The target is an arylamine N-acetyltransferase from Pseudonocardiaceae.

Target sequence: MSADSEPADEWNIRAVDVGEYLDRVELARPEPTADALWSLHEAHVETFPFENVDVVLGGHRGLALDVLAEKFLRRRRGGYCYEHALLFAAVLEQLGYRVQRRIARVKPHQPGASTHMVLAVEAEGAEYFVDIAFGAGMLHPMPMRDGAHADQAGWRHRLTWDGVAWTLEKRTRQGWEPQHASTELPQHRSESV

Starting binder sequence: MKEDDREELLKGILEAIKEKGKDKLTEEELKDVDLLIKYMKEGNDEAISKLSFKIQERIEAKQ

Modelled complex:
């Protein structure tokens, strides 16, 4: 029996002070709408850098949300993909969004693929694909729909569904390049550590 | 990334290197950090992100 049936306790989302987060990204507290998700996503990406300095220097303190909140909000740092995704998911859930955390395989056609966390976020009866920290990737959420297509800060992105997994693709001079793929299975806290 | 935030990040990196000691980093780790610092000073957020992903992939591949 997974802890997914227990709202928010598995992840300890209340360790993040949403008011402090909103002050940091300079947004008023919104209702949990699709438009607000768009604004929150953009504000997050524009505020917190993607960086893994603590990992490189051997001082990484883990993925507990109180650690992430201190790092991002008080020390004015950023983080790598899991840190961004877990922080953002906690904020979204506290704002009233329904969020599912999912594993993605980076460069899914290559052996030894790294993992990444993406989010499926429900707003106003629709589901959105959220990739909050895949490098210079998505600025805004995308509809969770096969063939969904968006310009993300000058780089065209596309979602495709093959019956098993969602693949995020980026348009380059070489064509559509797969960035990562994720199934619709939820990720549990014990699996993300 | 805002300019003030980039400056705080760079300051934090330099302090972290001082605390750990450069002699405890491998040559590869030193090269990575030097490049990250360079790109941060240049304001090249795309290069920071690409290098950070490359480093993360390398660390995870050693697992």
């Amino acid at each position: 029996m997974s802890a997914d049936s227990e709202p928010a306790d598995e992840w300890n989302i209340r360790a993040v002070d949403v008011g402090e987060y909103l002050d940091r990204v300079e947004l008023a507290r919104p209702e949990p709408t699709a438009d607000a998700l768009w604004s929150l996503h953009e504000a997050h990406v524009e505020t917190f850098p993607f960086e893994n300095v603590d990992v490189v220097l051997g001082g990484h303190r883990g993925l507990a949300l109180d650690v992430l909140a201190e790092k991002f909000l008080r020390r004015r740092r950023g983080g790598y993909c899991y840190e961004h995704a877990l922080l953002f998911a906690a904020v979204l859930e506290q704002l009233g969004y329904r969020v599912q955390r999912r594993i993605a395989r980076v460069k899914p056609h290559q052996p030894g693929a790294s993992t990444h966390m993406v989010l499926a976020v429900e707003a106003e009866g629709a589901e959105y694909f959220v990739d909050i920290a895949f490098g210079a990737g998505m600025l805004h959420p995308m509809p969770m729909r096969d063939g969904a297509h968006a310009d993300q800060a000058g780089w065209r992105h596309r979602l495709t569904w093959d019956g098993v997994a969602w693949t995020l693709e980026k348009r380059t001079r070489q064509g559509w390049e797969p960035q990562h793929a994720s199934t619709e299975l939820p990720q549990h806290r014990s699996e993300s550590v | 990334m805002k300019e003030d935030d980039r400056e705080e990040l760079l300051k934090g990196i330099l302090e972290a290197i001082k605390e750990k000691g450069k002699d405890k980093l491998t040559e590869e780790e030193l090269k990575d950090v030097d490049l990250l610092i360079k790109y941060m000073k240049e304001g090249n957020d795309e290069a920071i992100s690409k290098l950070s992903f490359k480093i993360q992939e390398r660390i995870e591949a050693k697992q």

Every structure and binding verdict here is computed rather than measured.

Q: The binder's Q56, in helix 3, hydrogen-bonds to target N52 and rests against target Y80. Would you expect Q56Y to make a better or a worse binder?

A: A worse binder, by prediction. The candidate has no reliable pose, so one can only guess that the ring is too bulky here. The starting design remains the parent, on which the next swap is made.

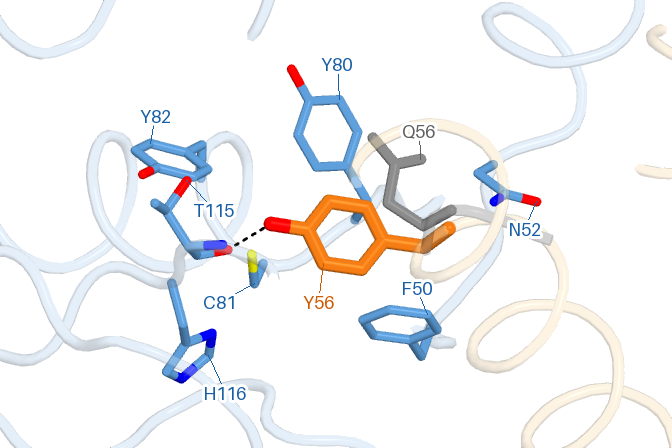
Q56Y near target N52 and Y80, with the old side chain gray, the new one orange and target residues blue. These views use one predicted model apiece and draw its polar contacts as dashes; the text counts only contacts that most of the models share.

Q: The binder's E29, in helix 2, leans on target V56. Does E29Q weaken predicted binding?

A: No, it strengthens it. Q29 hydrogen-bonds to the backbone of target V56, plausibly because an amide can donate a hydrogen bond where a carboxylate cannot. Binder S52 gains a hydrogen bond to target N52, while binder Q56 loses its own. This candidate becomes the parent.

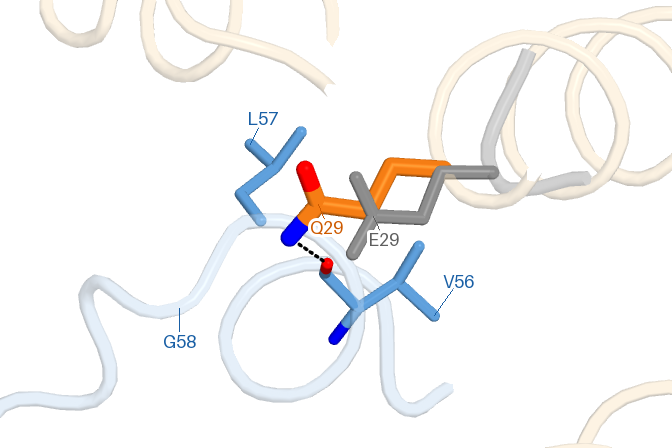
E29Q beside target V56, L57 and G58.

Q: In helix 1, binder L9 lies against target P49, E51 and R77; in helix 3, binder E57 forms a salt bridge with target K107. Is L9I with E57K a predicted gain, loss or neutral change?

A: A loss. I9 reaches only P49, and K57 puts a positive charge near K107. Either the reduced packing or the repulsion could be responsible.

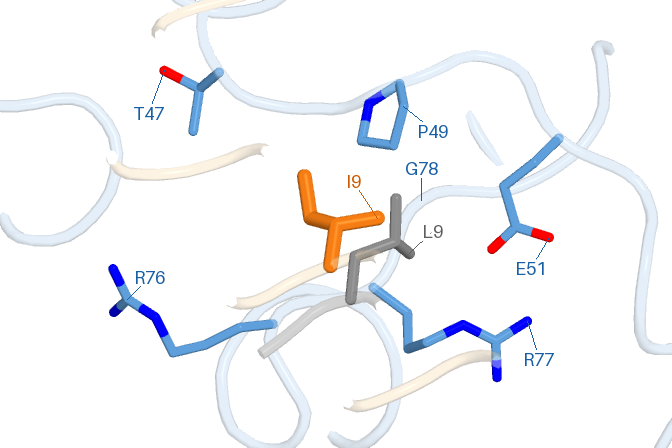
L9I among target P49, E51 and R77.

Q: Binder K20 hydrogen-bonds to the backbone of target L57, and binder S52 touches target F50 and hydrogen-bonds to target N52. Do K20F and S52V together make a better or a worse binder?

A: A far worse one, as modelled, with no dependable pose. Neither new side chain can form hydrogen bonds, which may matter, but their effects cannot be separated.

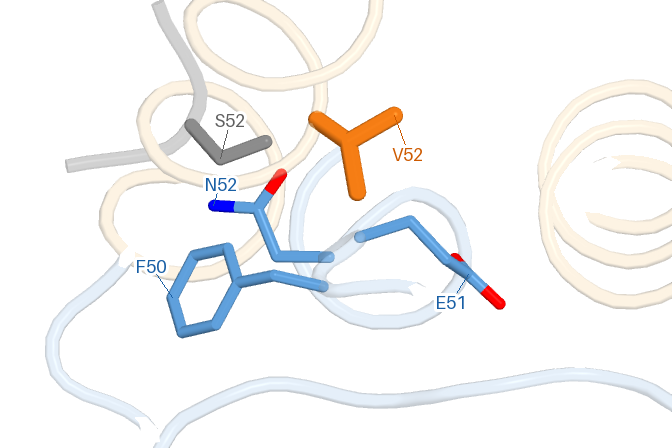
S52V near target F50 and N52, with the candidate laid onto the parent's pose.

Q: Binder S52 meets target N52 through both backbone and side chain. Does S52N alone make the binder less effective?

A: Yes, it is predicted to be less effective. The asparagine still touches target N52, but the hydrogen bonds and the contact with target F50 disappear. Polarity alone seems insufficient; serine's small size probably matters too.

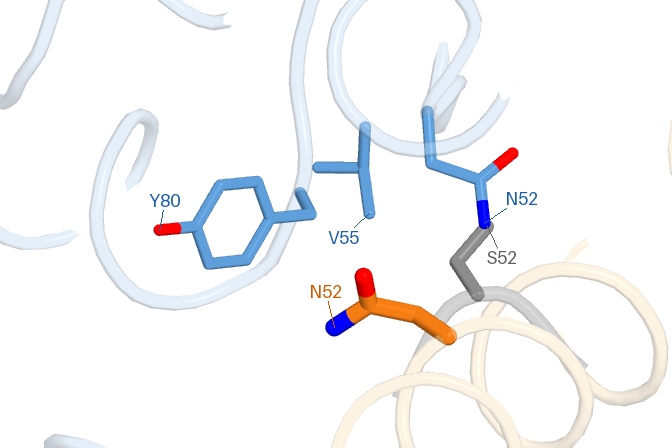
S52N near target N52, V55 and Y80, with the parent laid onto the new pose.

Q: Binder A16, in helix 1, only grazes target D54, L57 and R77, while binder F53, in helix 3, sits against target F50 and F134. How would you label A16P with F53M: gain, loss or neutral?

A: A predicted loss. P16 makes no lasting contact, M53 keeps only F134, and binder I13 loses target V53 and R77. Proline may distort the helix, and methionine may replace the ring poorly.

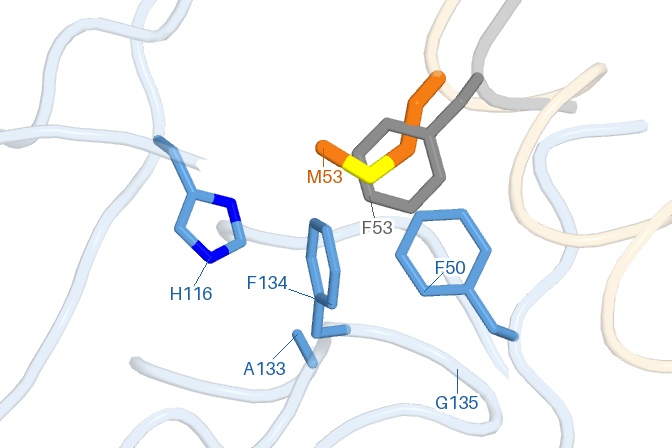
F53M near target F50 and F134.

Q: Binder L25, in a loop, touches target L57, and binder S49, in helix 3, touches target G135. Is the binder better or worse with L25K and S49V?

A: Far worse in the prediction, which finds no convincing pose. A charge beside the hydrophobic L57 is a plausible cause, though this pair cannot establish it.

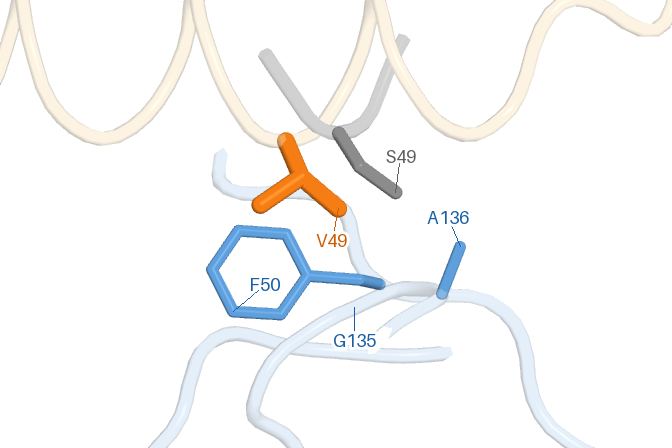
S49V near target F50, G135 and A136.

Q: Binder F53 lays its ring against target F50 and F134. Does F53D reduce predicted binding?

A: Yes. D53 loses F50 and hardly reaches F134. A short, charged side chain is probably a poor partner for these aromatic rings.

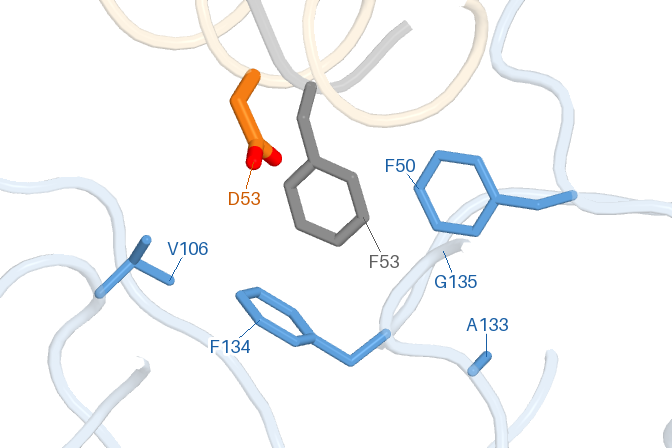
F53D near target F50 and F134.

Q: Binder L9 spans target P49, E51 and R77. Would you call L9Q a gain, a loss or neutral?

A: A computed loss. Like isoleucine before it, glutamine keeps only P49. The position seems to need a side chain that covers more of this surface.

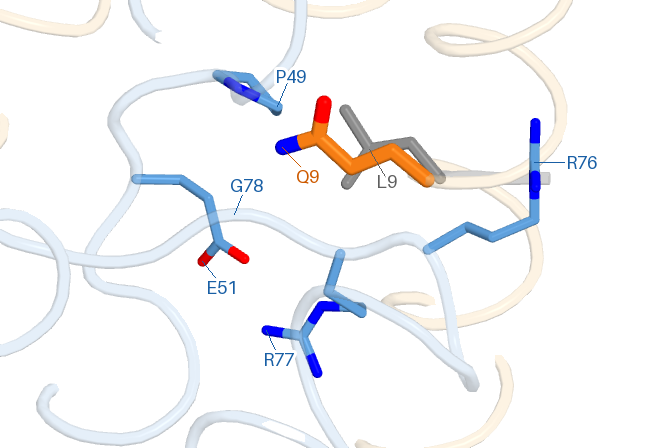
L9Q near target P49, E51 and R77.

Q: In helix 1, binder D5 forms a salt bridge with target R76, and binder I13 contacts target V53 and R77. Could you assess whether D5Q with I13V makes a better or a worse binder?

A: Neither; predicted binding stays comparable. Q5 trades the salt bridge for contact with target T47, and V13 keeps V53 but loses R77. The salt bridge appears dispensable. The parent, carrying only E29Q, is retained.

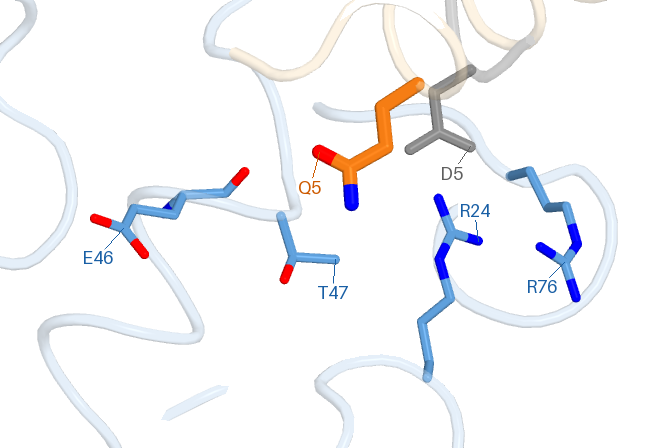
D5Q near target T47 and R76.

Q: Binder M40, in helix 2, just brushes target E51 and V53, and binder E57 pairs with target K107. Do M40K and E57D make the binder less effective?

A: Yes, far less by prediction, and no trustworthy pose emerges. Lysine may disturb the binder's packing, or the shorter aspartate may miss K107, but there are no contacts to judge by.

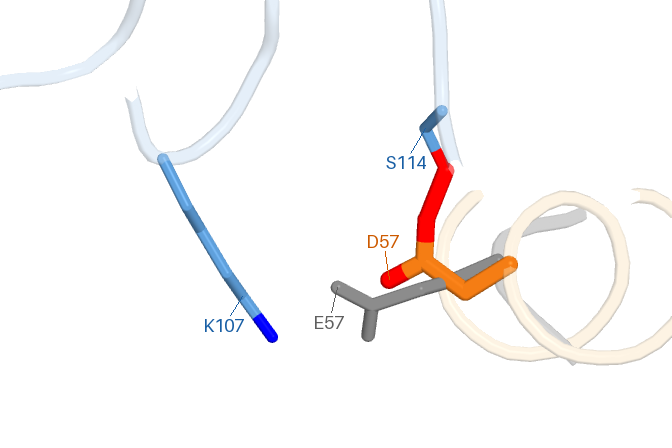
E57D near target K107 and S114.

Q: Binder D5 pairs with target R76, and binder L9 rests on target P49, E51 and R77. Is D5L with L9Y a gain, a loss or neutral?

A: A large predicted gain. L5 settles against target T47. Y9 hydrogen-bonds to target R24 and the backbone of T47, and lies against target T47, P49, R76 and R77. Binder E8 now pairs with R76, and binder K2 makes a backbone hydrogen bond with target E46, although binder E57 loses its salt bridge.

Tyrosine's broad ring and hydroxyl seem well suited to this partly polar site, but neither swap is tested alone. Both are carried into the new parent.

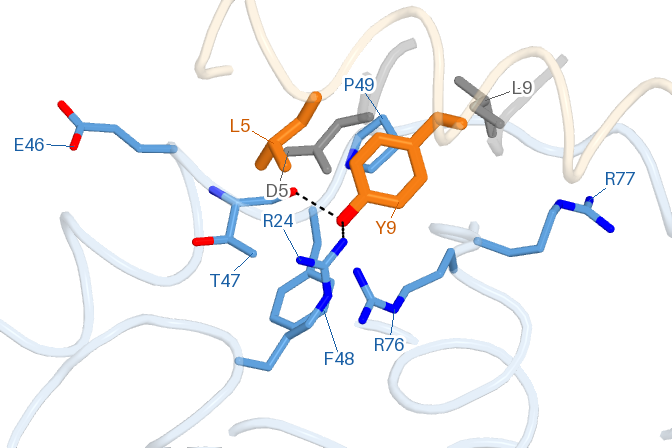
L9Y and D5L among target R24, T47, P49, R76 and R77.

Q: Binder L14, in helix 1, has no lasting target contact, while binder S49 now hydrogen-bonds to the backbone of target F134 and touches target G135. Do L14R and S49V give a better or a worse binder?

A: A better one, as computed. V49 gives up the hydrogen bond but contacts both target F50 and G135, and binder E19 gains a salt bridge with target R75. R14 stays off the target, so any contribution is presumably indirect.

Valine's fit here casts suspicion on L25K in the earlier pairing with S49V, although that parent was different. L14R and S49V both join the parent.

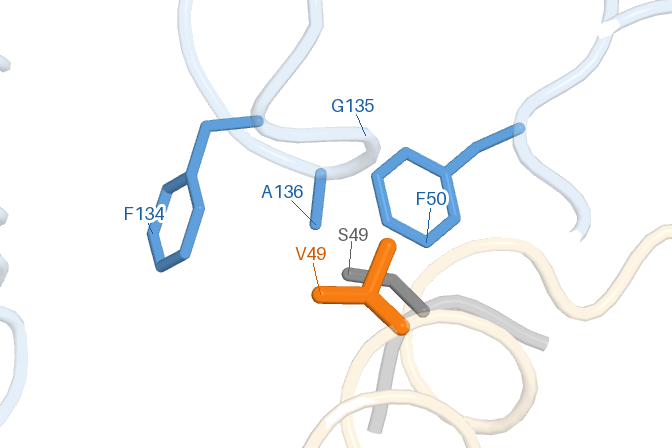
S49V near target F50, F134 and G135.

Q: Binder K20 touches target L57 and hydrogen-bonds to its backbone; binder L36, in helix 2, only skims target N52, V53 and V56. Do K20F and L36F weaken predicted binding?

A: Yes. F20 keeps the contact with L57 but not the hydrogen bond. F36 presses on V53 and V56, while binder V33, M40 and S52 each lose a contact. The lost bond or crowding by the new ring could explain it.

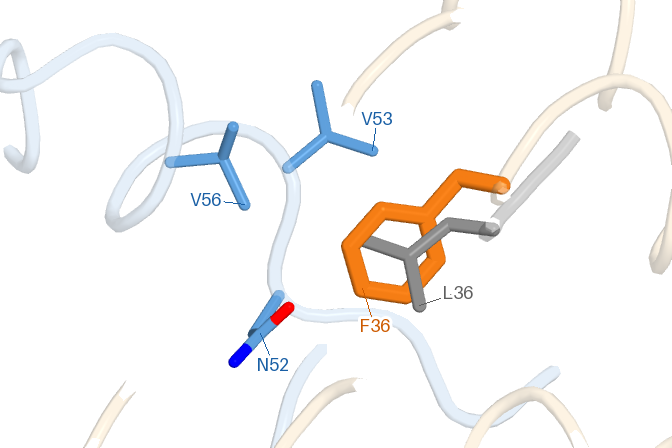
L36F near target N52, V53 and V56.

Q: Binder A16 makes only glancing contact with target D54, L57 and R77. Is A16L a gain, a loss or neutral?

A: A predicted loss. L16 reaches target L57, but binder I13 loses target E51 and binder M40 loses target P49. The extra bulk may keep its neighbours from seating closely.

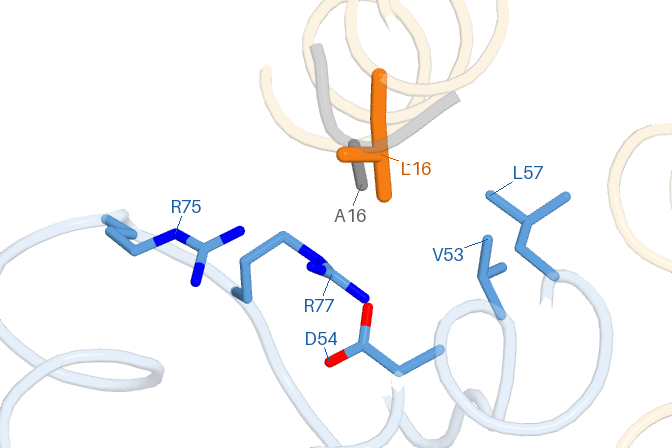
A16L near target D54, L57 and R77.

Q: Binder Y9 hydrogen-bonds to target R24 and T47 and rests on target P49, R76 and R77, while binder L36 lies lightly by target V53 and V56. Is the binder better or worse with Y9M and L36R?

A: Far worse, as modelled, and it cannot be placed reliably. Methionine lacks both ring and hydroxyl, and arginine brings charge toward two valines. Either could be costly.

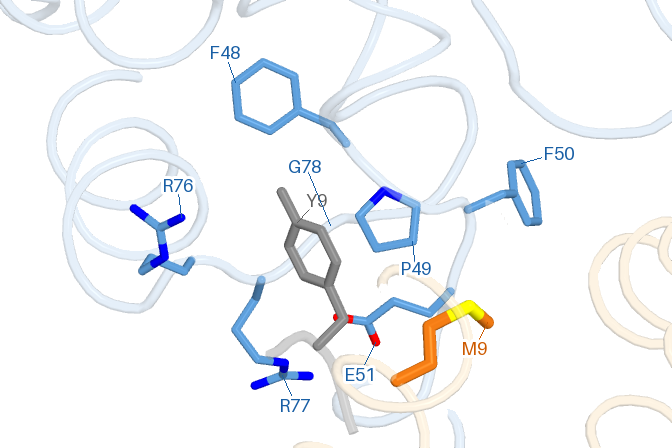
Y9M near target P49, R76 and R77.

Q: Binder E19, in helix 1, forms a salt bridge with target R75, and binder I48, in helix 3, touches target F50. Do E19R and I48V make the binder less effective?

A: Yes, far less in the prediction, and the pose moves. R19 sits near the like charges of target R61 and R75, and V48 no longer holds F50. Repulsion and lost packing probably both contribute.

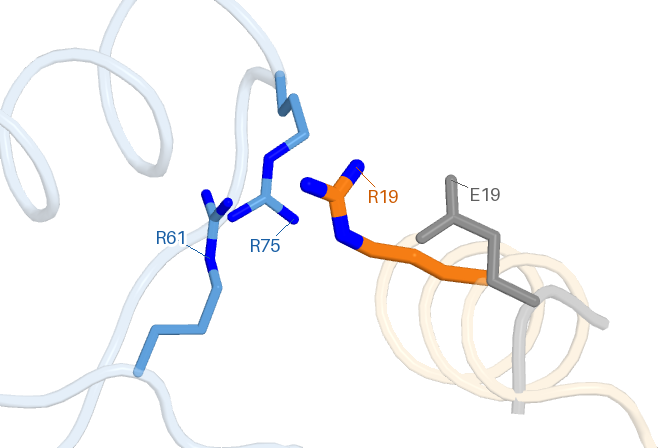
E19R beside target R61 and R75.

Q: Binder L5 rests on target T47, and binder L36 skims target N52, V53 and V56. How would you label L5V with L36V: gain, loss or neutral?

A: A large predicted loss. V5 scarcely reaches T47, although V36 does contact V53. Binder Y9 loses its packing against T47, and binder S52 its backbone hydrogen bond to target N52. Valine is shorter than leucine and less favorable in helices, which might hurt at either position.

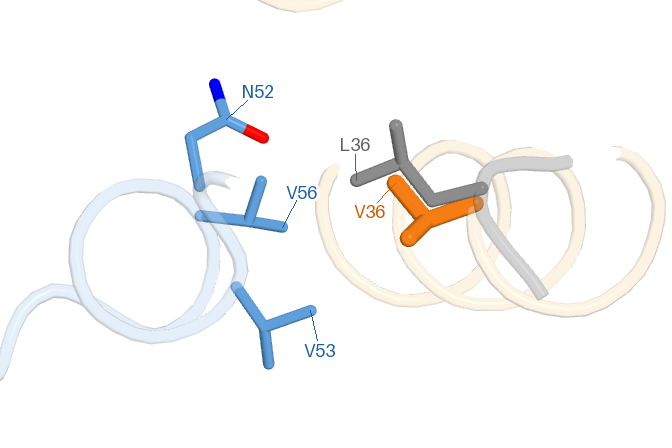
L36V near target N52, V53 and V56.

The best design overall carries D5L, L9Y, L14R, E29Q and S49V. It has a confidently modelled interface and is predicted to bind far better than the start.

Final binder sequence: MKEDLREEYLKGIREAIKEKGKDKLTEEQLKDVDLLIKYMKEGNDEAIVKLSFKIQERIEAKQ

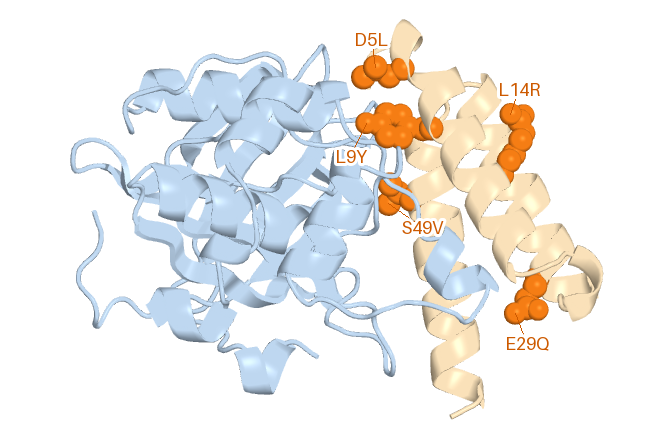
The whole final complex, with the target pale blue, the binder pale orange and the side chains that differ from the start as orange spheres.

Along helix 1, the predictions favor tyrosine at binder position 9, packing against target P49, R76 and R77 and hydrogen-bonding to target R24 and T47, together with leucine at position 5. Binder E8, E15 and E19 complement target R24, R76 and R75 respectively, and position 16 does best as a small alanine.

Around target V56 and L57, they favor hydrophobic contact from binder I17, L25 and V33, with binder Q29 and K20 donating hydrogen bonds to the target backbone. Leucine remains the choice at binder position 36, though its replacements all come paired with other swaps.

In helix 3, they favor hydrophobic I48 and V49 against target F50, and a small serine at position 52 to hydrogen-bond with target N52. Phenylalanine is preferred at binder position 53, though its partners shift to target V106 and S114 in the final model.

The predictions argue against added bulk at binder positions 16, 52 and 56, aspartate at 53 and glutamine at 9. On the weaker evidence of paired swaps, they also disfavor proline within helix 1, positive charges facing target R61, R75 or K107, and charged side chains against target V53, V56 and L57.